The target is ribosome-binding factor A from an unclassified member of Candidatus Omnitrophota, a protein whose family helps the small subunit of the bacterial ribosome to mature.

Target sequence: MSLRMQKVNSELRRQLMEIIQQEVDDPNVGVLSITRVDTTNDLREAKVYFSLLDETQIARVQNILDKMNKFLRVSLGKRTHLKILPELRFIPDDTIRYSVDIYTRIEEIKKEEETRNNEHQENHQEDKQQ

Starting binder sequence: NEVSEEQFQEFLNITKGVDPLIVVHFLGYIVENADEPPEKAKEFREKVNLDDDEFKKLLEVIEKYSVEEMELLKKALIKYLLQ

Structure prediction before any mutation:
Amino acid sequence: MSLRMQKVNSELRRQLMEIIQQEVDDPNVGVLSITRVDTTNDLREAKVYFSLLDETQIARVQNILDKMNKFLRVSLGKRTHLKILPELRFIPDDTIRYSVDIYTRIEEIKKEEETRNNEHQENHQEDKQQ
Amino acid sequence: NEVSEEQFQEFLNITKGVDPLIVVHFLGYIVENADEPPEKAKEFREKVNLDDDEFKKLLEVIEKYSVEEMELLKKALIKYLLQ
Repeated sequence: MSLRMQKVNSELRRQLMEIIQQEVDDPNVGVLSITRVDTTNDLREAKVYFSLLDETQIARVQNILDKMNKFLRVSLGKRTHLKILPELRFIPDDTIRYSVDIYTRIEEIKKEEETRNNEHQENHQEDKQQ
Repeated sequence: NEVSEEQFQEFLNITKGVDPLIVVHFLGYIVENADEPPEKAKEFREKVNLDDDEFKKLLEVIEKYSVEEMELLKKALIKYLLQ
């Protein structure tokens, strides 16, 4: 990948994240990030990868981003100096699974401890368990 | 067992301006590949399209913290994001 395209992808990722943070204030979306943008050399299409802390909401967030597609593209045009503004294609990023899986296991352990009847002992186990 | 509040605030200051969920991904990637943190940071940059400023901040994290500390900071950051 050329240095020019690396800079284009990095700029689009940053700008899309800023736009989404400013315009998507839906508490049901939760923690969302734009993790990668892969733009074609002719600048006609950009694959926009997104990640959620709560993976159960992927389909819902995908639908929100797809419905906002034209708005996001127009907003990008106001923030960038690209001669051609790519069509956006939102794709769930599968690279987050390991990080979130570890956290999910920690939360499951904590819930199990909280729901145990008549047991109130301190637990010194760290989040790396299992 | 846990990071101190002071250590966590220092970490937040170092990573200021980097999207927090990207920081979570970074910490997870480094911890899973802990034998060569600087090389794995470069690989992560290629996956995420980090700019120079973001990358410098993440390099500072691997210079300042051990793998064990980074794992604890990741847990603390996730808790911070969920409140």

The site on the target spans a helix bearing Arg13, Arg14 and Gln21, strands carrying Ser33, Thr35, Arg36 and Ser51, and a largely helical stretch that offers the hydrophobic side chains of Ile96, Val100, Ile102, Ile106 and Ile109. All structures and binding effects described here are computed, not measured.

Each candidate is made from the reference, the best design so far, and compared with it. The first reference is an 83-residue minibinder that cannot be placed on the target with confidence.

The first candidate carries K47H in binder helix 3, and its predicted affinity is far higher. The binder now has a defined position, in which His47 makes a backbone hydrogen bond to target Arg36, hydrogen-bonds to target Asp93 and Thr95, and rests against target Ile96. A compact polar ring probably suits this mixed surface better than a long, flexible lysine. This candidate becomes the reference.

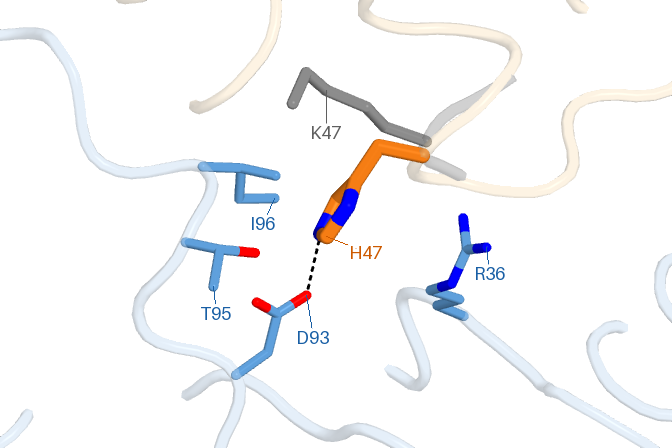
K47H is shown with the old side chain in gray, the new one in orange, and target Arg36, Asp93, Thr95 and Ile96 in blue. These views use one predicted model apiece and draw its polar contacts as dashes; the text follows the consensus of the predictions, so the two can differ.

With L50W+L82M, the modelled interface deteriorates. In a binder loop, Trp50 only grazes target Ser10 and Arg13, as leucine did, while position 82 in helix 5 exchanges target Leu53 for Ile106. Binder His25 gains contact with target Ser99, but binder Glu46 loses its backbone hydrogen bond to target Arg36. The loss cannot be assigned to either mutation, and neither is kept.

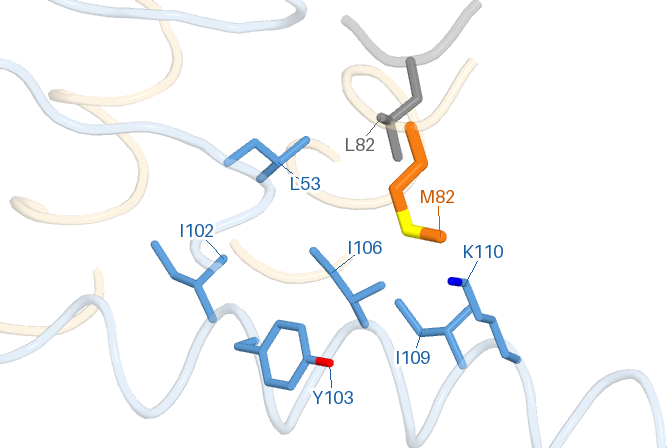
L82M is shown with target residues including Leu53, Ile106 and Ile109.

L50Y alone gives a far lower predicted affinity. Binder Leu50 makes only glancing contact with target Ser10 and Arg13, yet with tyrosine there is no reliable bound arrangement. Those slight contacts do not explain so large an effect.

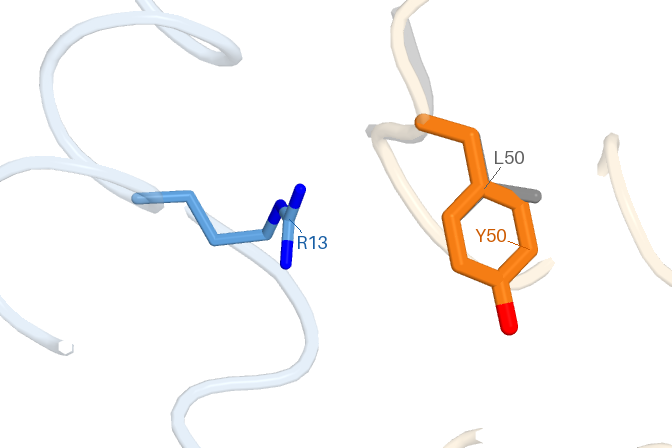
L50Y is shown beside target Arg13.

I22V, in binder helix 2, lowers predicted affinity. Ile22 lightly brushes target Arg13, Ser33, Ile34 and Thr35, whereas valine, one carbon smaller, no longer reaches Thr35. The extra carbon may improve the fit against the strand, and isoleucine stays.

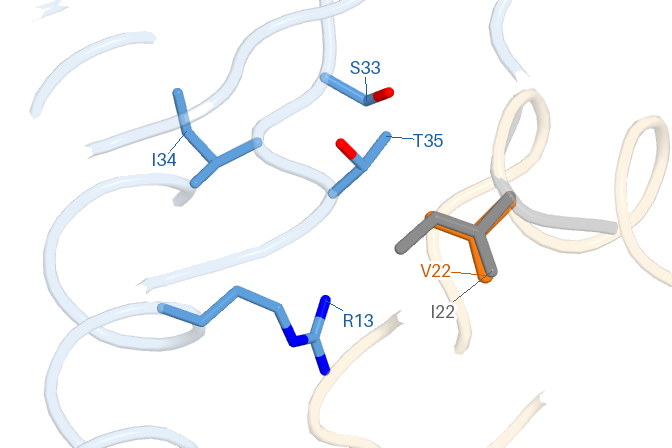
I22V appears with target Arg13, Ser33, Ile34 and Thr35.

When helix 4 receives E54L, the modelled interface deteriorates. Binder Glu54 forms a salt bridge with target Arg13, while leucine finds no lasting partner. The likely cost is that a charge pair disappears with nothing to replace it.

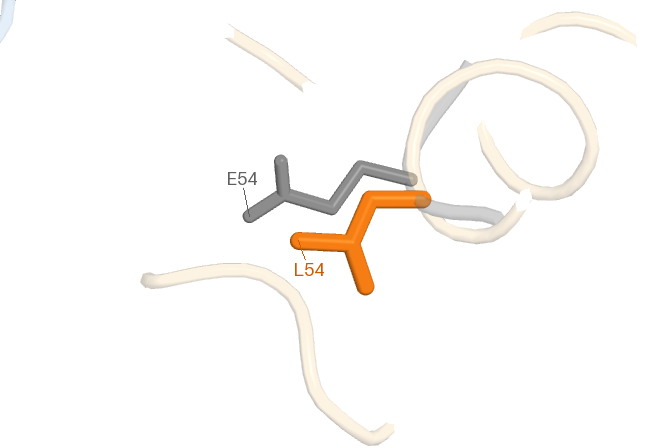
E54L is shown with the old binder laid onto the new pose and no target residue near enough to draw.

Y29F, in helix 2, leaves predicted affinity about the same. Binder Tyr29 has no consistent target contact in this reference, and phenylalanine merely skims target Tyr98. The hydroxyl group seems to matter little, and the mutation is not carried forward.

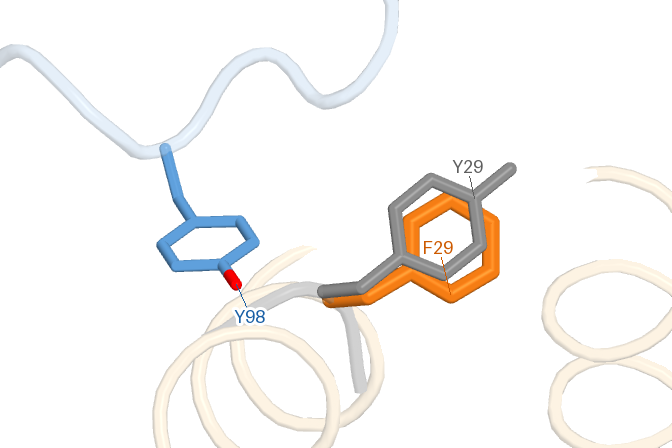
Y29F is shown near target Tyr98.

H25Y, also in helix 2, raises predicted affinity. Binder His25 hydrogen-bonds to target Ser51 and lies against both Ser51 and Ile96. Tyrosine preserves these interactions and extends to target Thr35, Arg97, Val100 and Ile102, so it plausibly covers more surface without giving up the polar contact. Binder Lys75 and Ile78 also meet target Arg105, although the lysine brings like charges together. H25Y joins K47H in the reference.

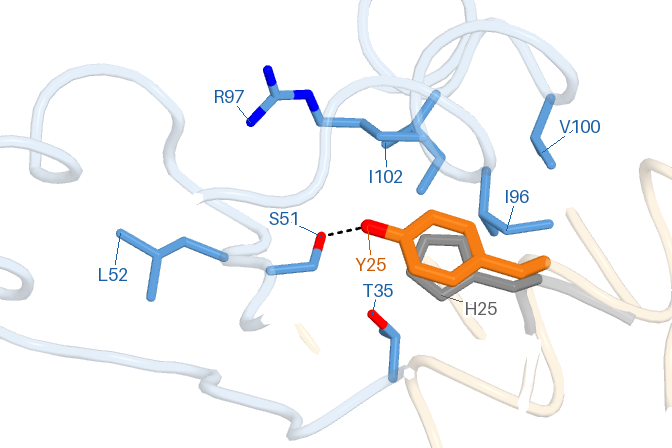
H25Y appears among target residues including Thr35, Ser51, Ile96, Val100 and Ile102.

For L82K, in helix 5, predicted affinity is lower. Binder Leu82 sits against target Leu53 and Ile109, whereas lysine scarcely reaches Leu53. Binder Val24 and Tyr25 also lose their packing with target Ile102. A charged side chain appears to be a poor match for this hydrophobic patch.

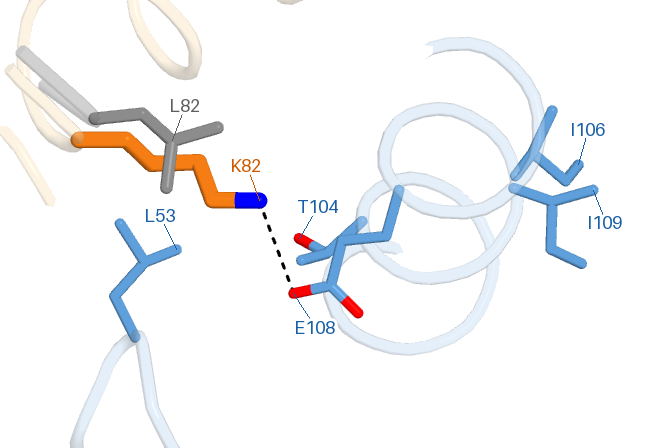
L82K is shown with target residues including Leu53, Ile106 and Ile109.

The candidate with N13K, in binder helix 1, is essentially unchanged in predicted affinity. Neither asparagine nor lysine engages the target steadily here. A new contact between binder Asp51 and target Arg14 brings no evident benefit, and the reference stands.

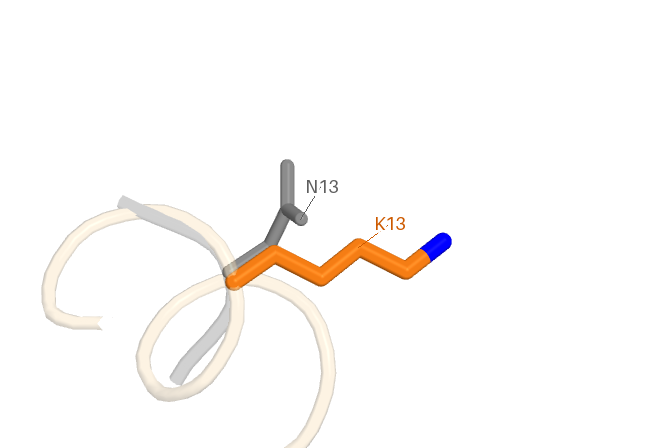
N13K is shown with no target residue close enough to draw.

With G28A+H47Y, the modelled interface improves. In binder helix 2, the methyl group of Ala28 settles against target Val100, which glycine hardly touched. Binder His47 has only faint contact with target Thr35 and Arg36 in the current reference. Tyr47 makes a backbone hydrogen bond to target Arg36, hydrogen-bonds to Asp93, and packs against both of these as well as Thr95 and Ile96.

Elsewhere, binder Val48 and Lys75 gain packing with target Arg13 and Ile109 respectively, and binder Ile78 shifts from target Arg105 to Ile106. Either mutation could help, since both add contact and alanine also favors a helix more than glycine does, but their contributions cannot be separated. Both enter the reference, which now carries H25Y+G28A+K47Y relative to the start.

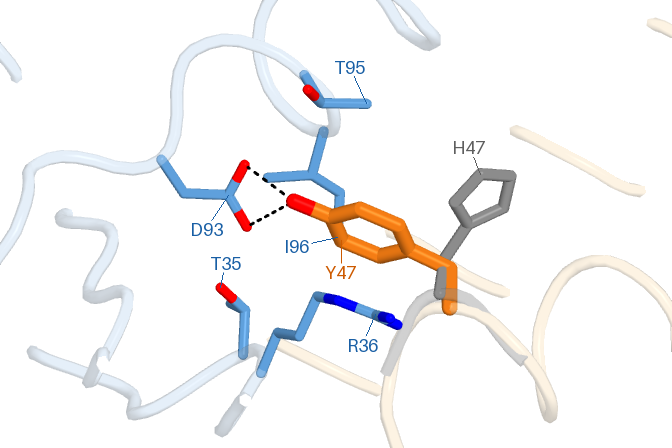
H47Y appears with target Thr35, Arg36, Asp93, Thr95 and Ile96.

E46Q, in helix 3, results in lower predicted affinity. Binder Glu46 makes a backbone hydrogen bond to target Arg36, but glutamine only grazes that residue. Neighboring Tyr47 loses its hold on target Arg36 and its hydrogen bond to Asp93, and new contacts with target Thr35 and Arg97 do not compensate. The negative charge may help to position this segment near the arginine.

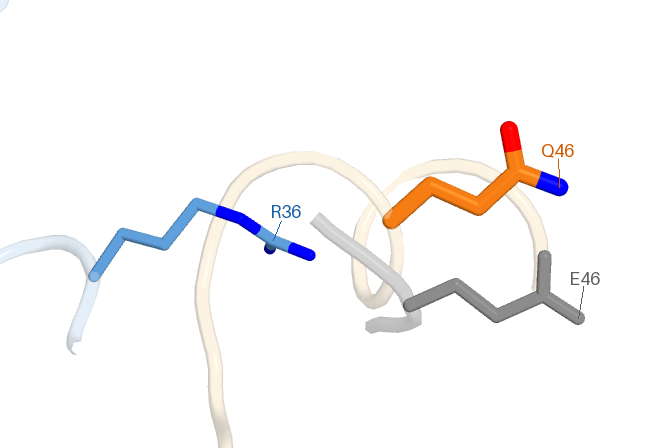
E46Q is shown beside target Arg36.

With the loop mutation D19I, the modelled interface deteriorates sharply. Binder Asp19 lies against target Met17 and hydrogen-bonds to target Gln21 and Ser33, while the mutant cannot be positioned reliably. An isoleucine side chain cannot form hydrogen bonds, which suggests that these polar links help anchor the loop.

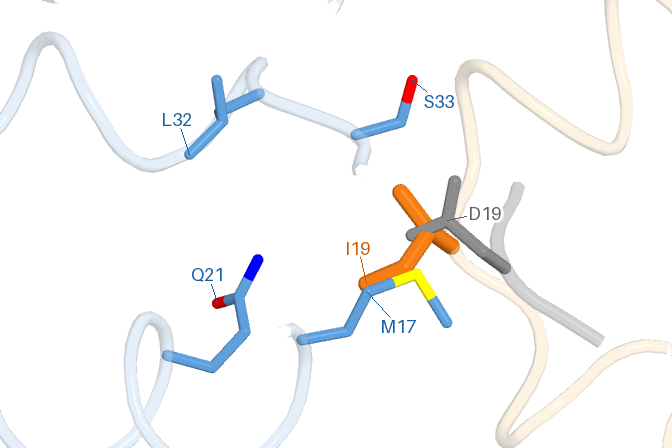
D19I appears with target Met17, Gln21, Leu32 and Ser33.

E54F, in helix 4, lowers predicted affinity. The salt bridge to target Arg13 gives way to packing of the ring against target Arg14. Binder Asp19 now pairs with Arg13, and binder Ile22 fits more closely against target Ser33 and Thr35. However, binder Val48 loses its contacts with Arg13, and binder Leu21 parts from target Val31. The gains apparently fall short of the losses.

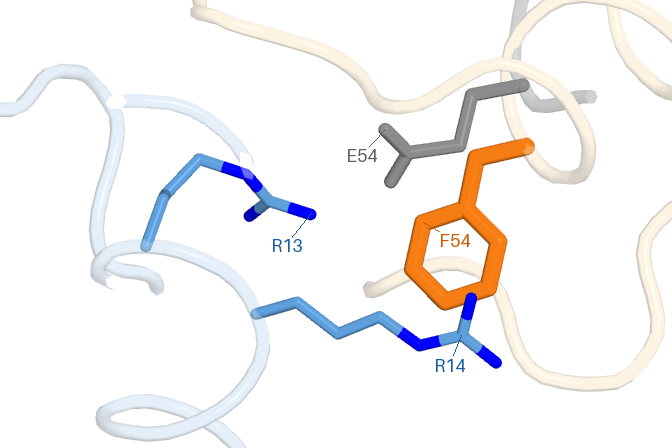
E54F is shown with target Arg13 and Arg14.

For Y25W, in helix 2, predicted affinity is far lower. Binder Tyr25 hydrogen-bonds to target Ser51 and Tyr103 in this reference. Tryptophan still contacts target Ser51, Ile96 and Ile102, and adds Thr35 and Val100, but it makes neither hydrogen bond. Since histidine and tyrosine both bond to Ser51, the position seems to need a well-placed polar group as well as a ring.

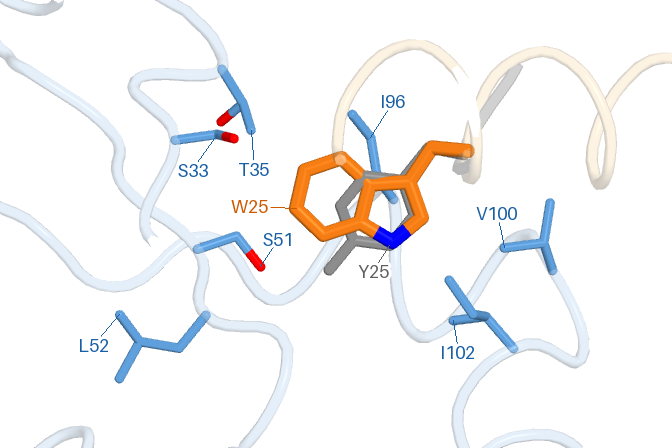
Y25W appears among target residues including Thr35, Ser51, Ile96, Val100 and Ile102.

After K75R, in helix 5, the modelled interface holds steady. Arginine, like lysine, lies along target Ile109 and forms a salt bridge with target Glu112. Either long, positive side chain seems to serve, and the reference keeps lysine.

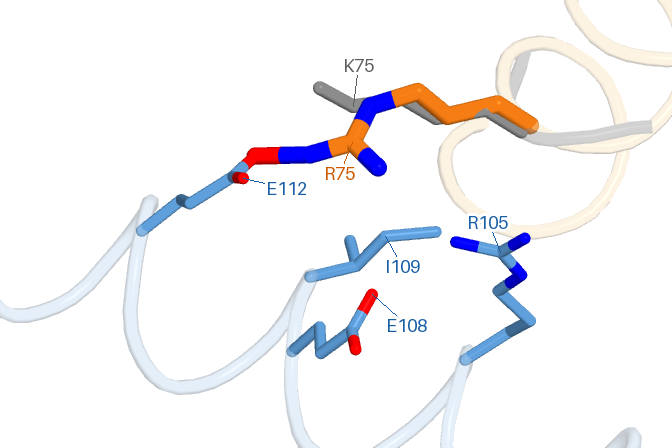
K75R is shown with target Arg105, Glu108, Ile109 and Glu112.

Y47I+E54R gives a much lower predicted affinity, and no dependable complex emerges. Isoleucine lacks the ring and hydroxyl that binder Tyr47 presents to the target surface around Arg36 and Asp93. Arginine at binder position 54 would put a positive charge where glutamate paired with target Arg13. Either change could be harmful, and this candidate does not distinguish them.

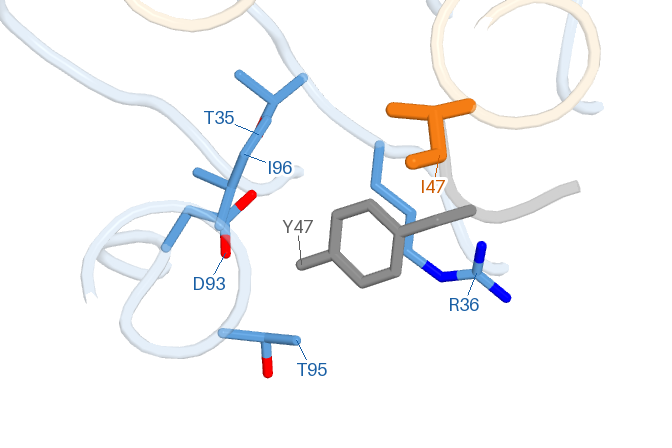
Y47I is shown with the variant laid onto the earlier design's pose, beside target Thr35, Arg36, Asp93, Thr95 and Ile96.

With E54M, predicted affinity stays about level. Methionine gives up the salt bridge and only brushes target Arg13 and Arg14. As with phenylalanine, binder Asp19 takes over the pairing with Arg13, while binder Leu21 and Val48 lose contacts. The bridge from position 54 therefore seems replaceable, although the contacts do not explain why methionine fares better than phenylalanine. The reference retains Glu54.

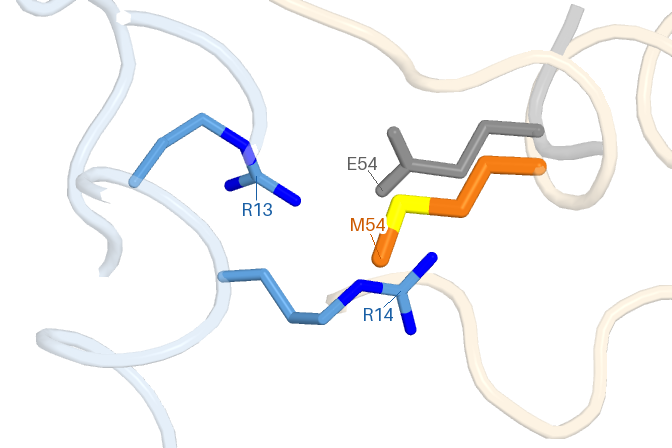
E54M appears with target Arg13 and Arg14.

When helix 2 receives I22Y, the modelled interface deteriorates severely. Binder Ile22 lies just within reach of target Arg13, Ser33 and Ile34, and with tyrosine the binder has no convincing placement. Together with the valine result, this suggests a narrow space that suits isoleucine but cannot take a large ring.

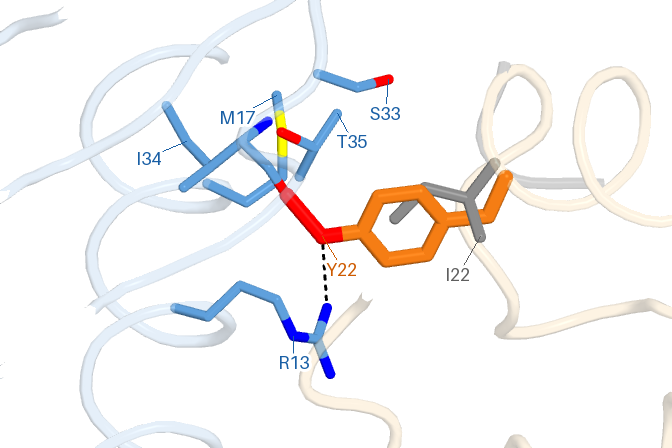
I22Y is shown with target Arg13, Met17, Ser33, Ile34 and Thr35.

The best design overall carries H25Y+G28A+K47Y. Its predicted affinity is far higher than that of the starting binder, and its interface is modelled with confidence.

Final binder sequence: NEVSEEQFQEFLNITKGVDPLIVVYFLAYIVENADEPPEKAKEFREYVNLDDDEFKKLLEVIEKYSVEEMELLKKALIKYLLQ

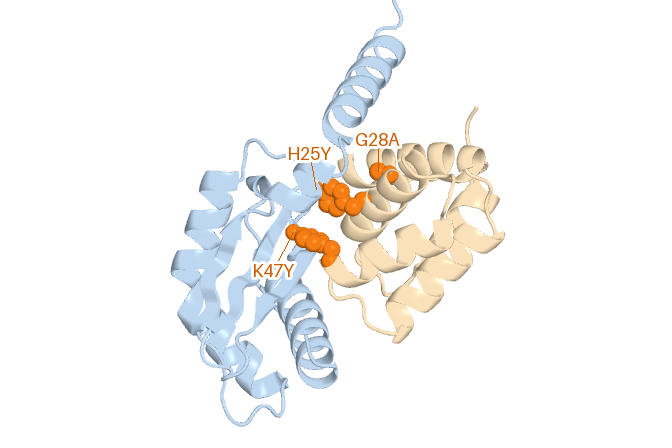
The whole final complex is shown with the target in pale blue, the binder in pale orange, and side chains that differ from the start as orange spheres.

Against this target, the predictions favor two aromatic side chains that combine packing with hydrogen bonding. Binder Tyr25 bonds to target Ser51 and Tyr103, binder Tyr47 bonds to target Arg36 and Asp93, and both rest on target Ile96. Alanine at binder position 28 fits against target Val100, although its benefit is seen only together with Tyr47.

Around these rings, the predictions favor acidic binder residues: Asp19 for target Gln21 and Ser33, Glu46 beside target Arg36, and Glu54 opposite target Arg13, with methionine tolerated in place of Glu54. Aliphatic residues suit the hydrophobic surface, where binder Leu21 and Leu82 meet target Leu53, and binder Ile78 meets target Ile106 and Ile109. At binder position 75, either lysine or arginine can pair with target Glu112.

The binder changes to avoid, because they lower predicted affinity most, are tryptophan at 25, tyrosine at 22 or 50, isoleucine at 19, and the pair Y47I+E54R. Valine at 22, glutamine at 46, leucine or phenylalanine at 54, and lysine at 82 carry smaller but clear costs. In these models, added bulk is favored where it extends the packing while preserving the hydrogen bonds.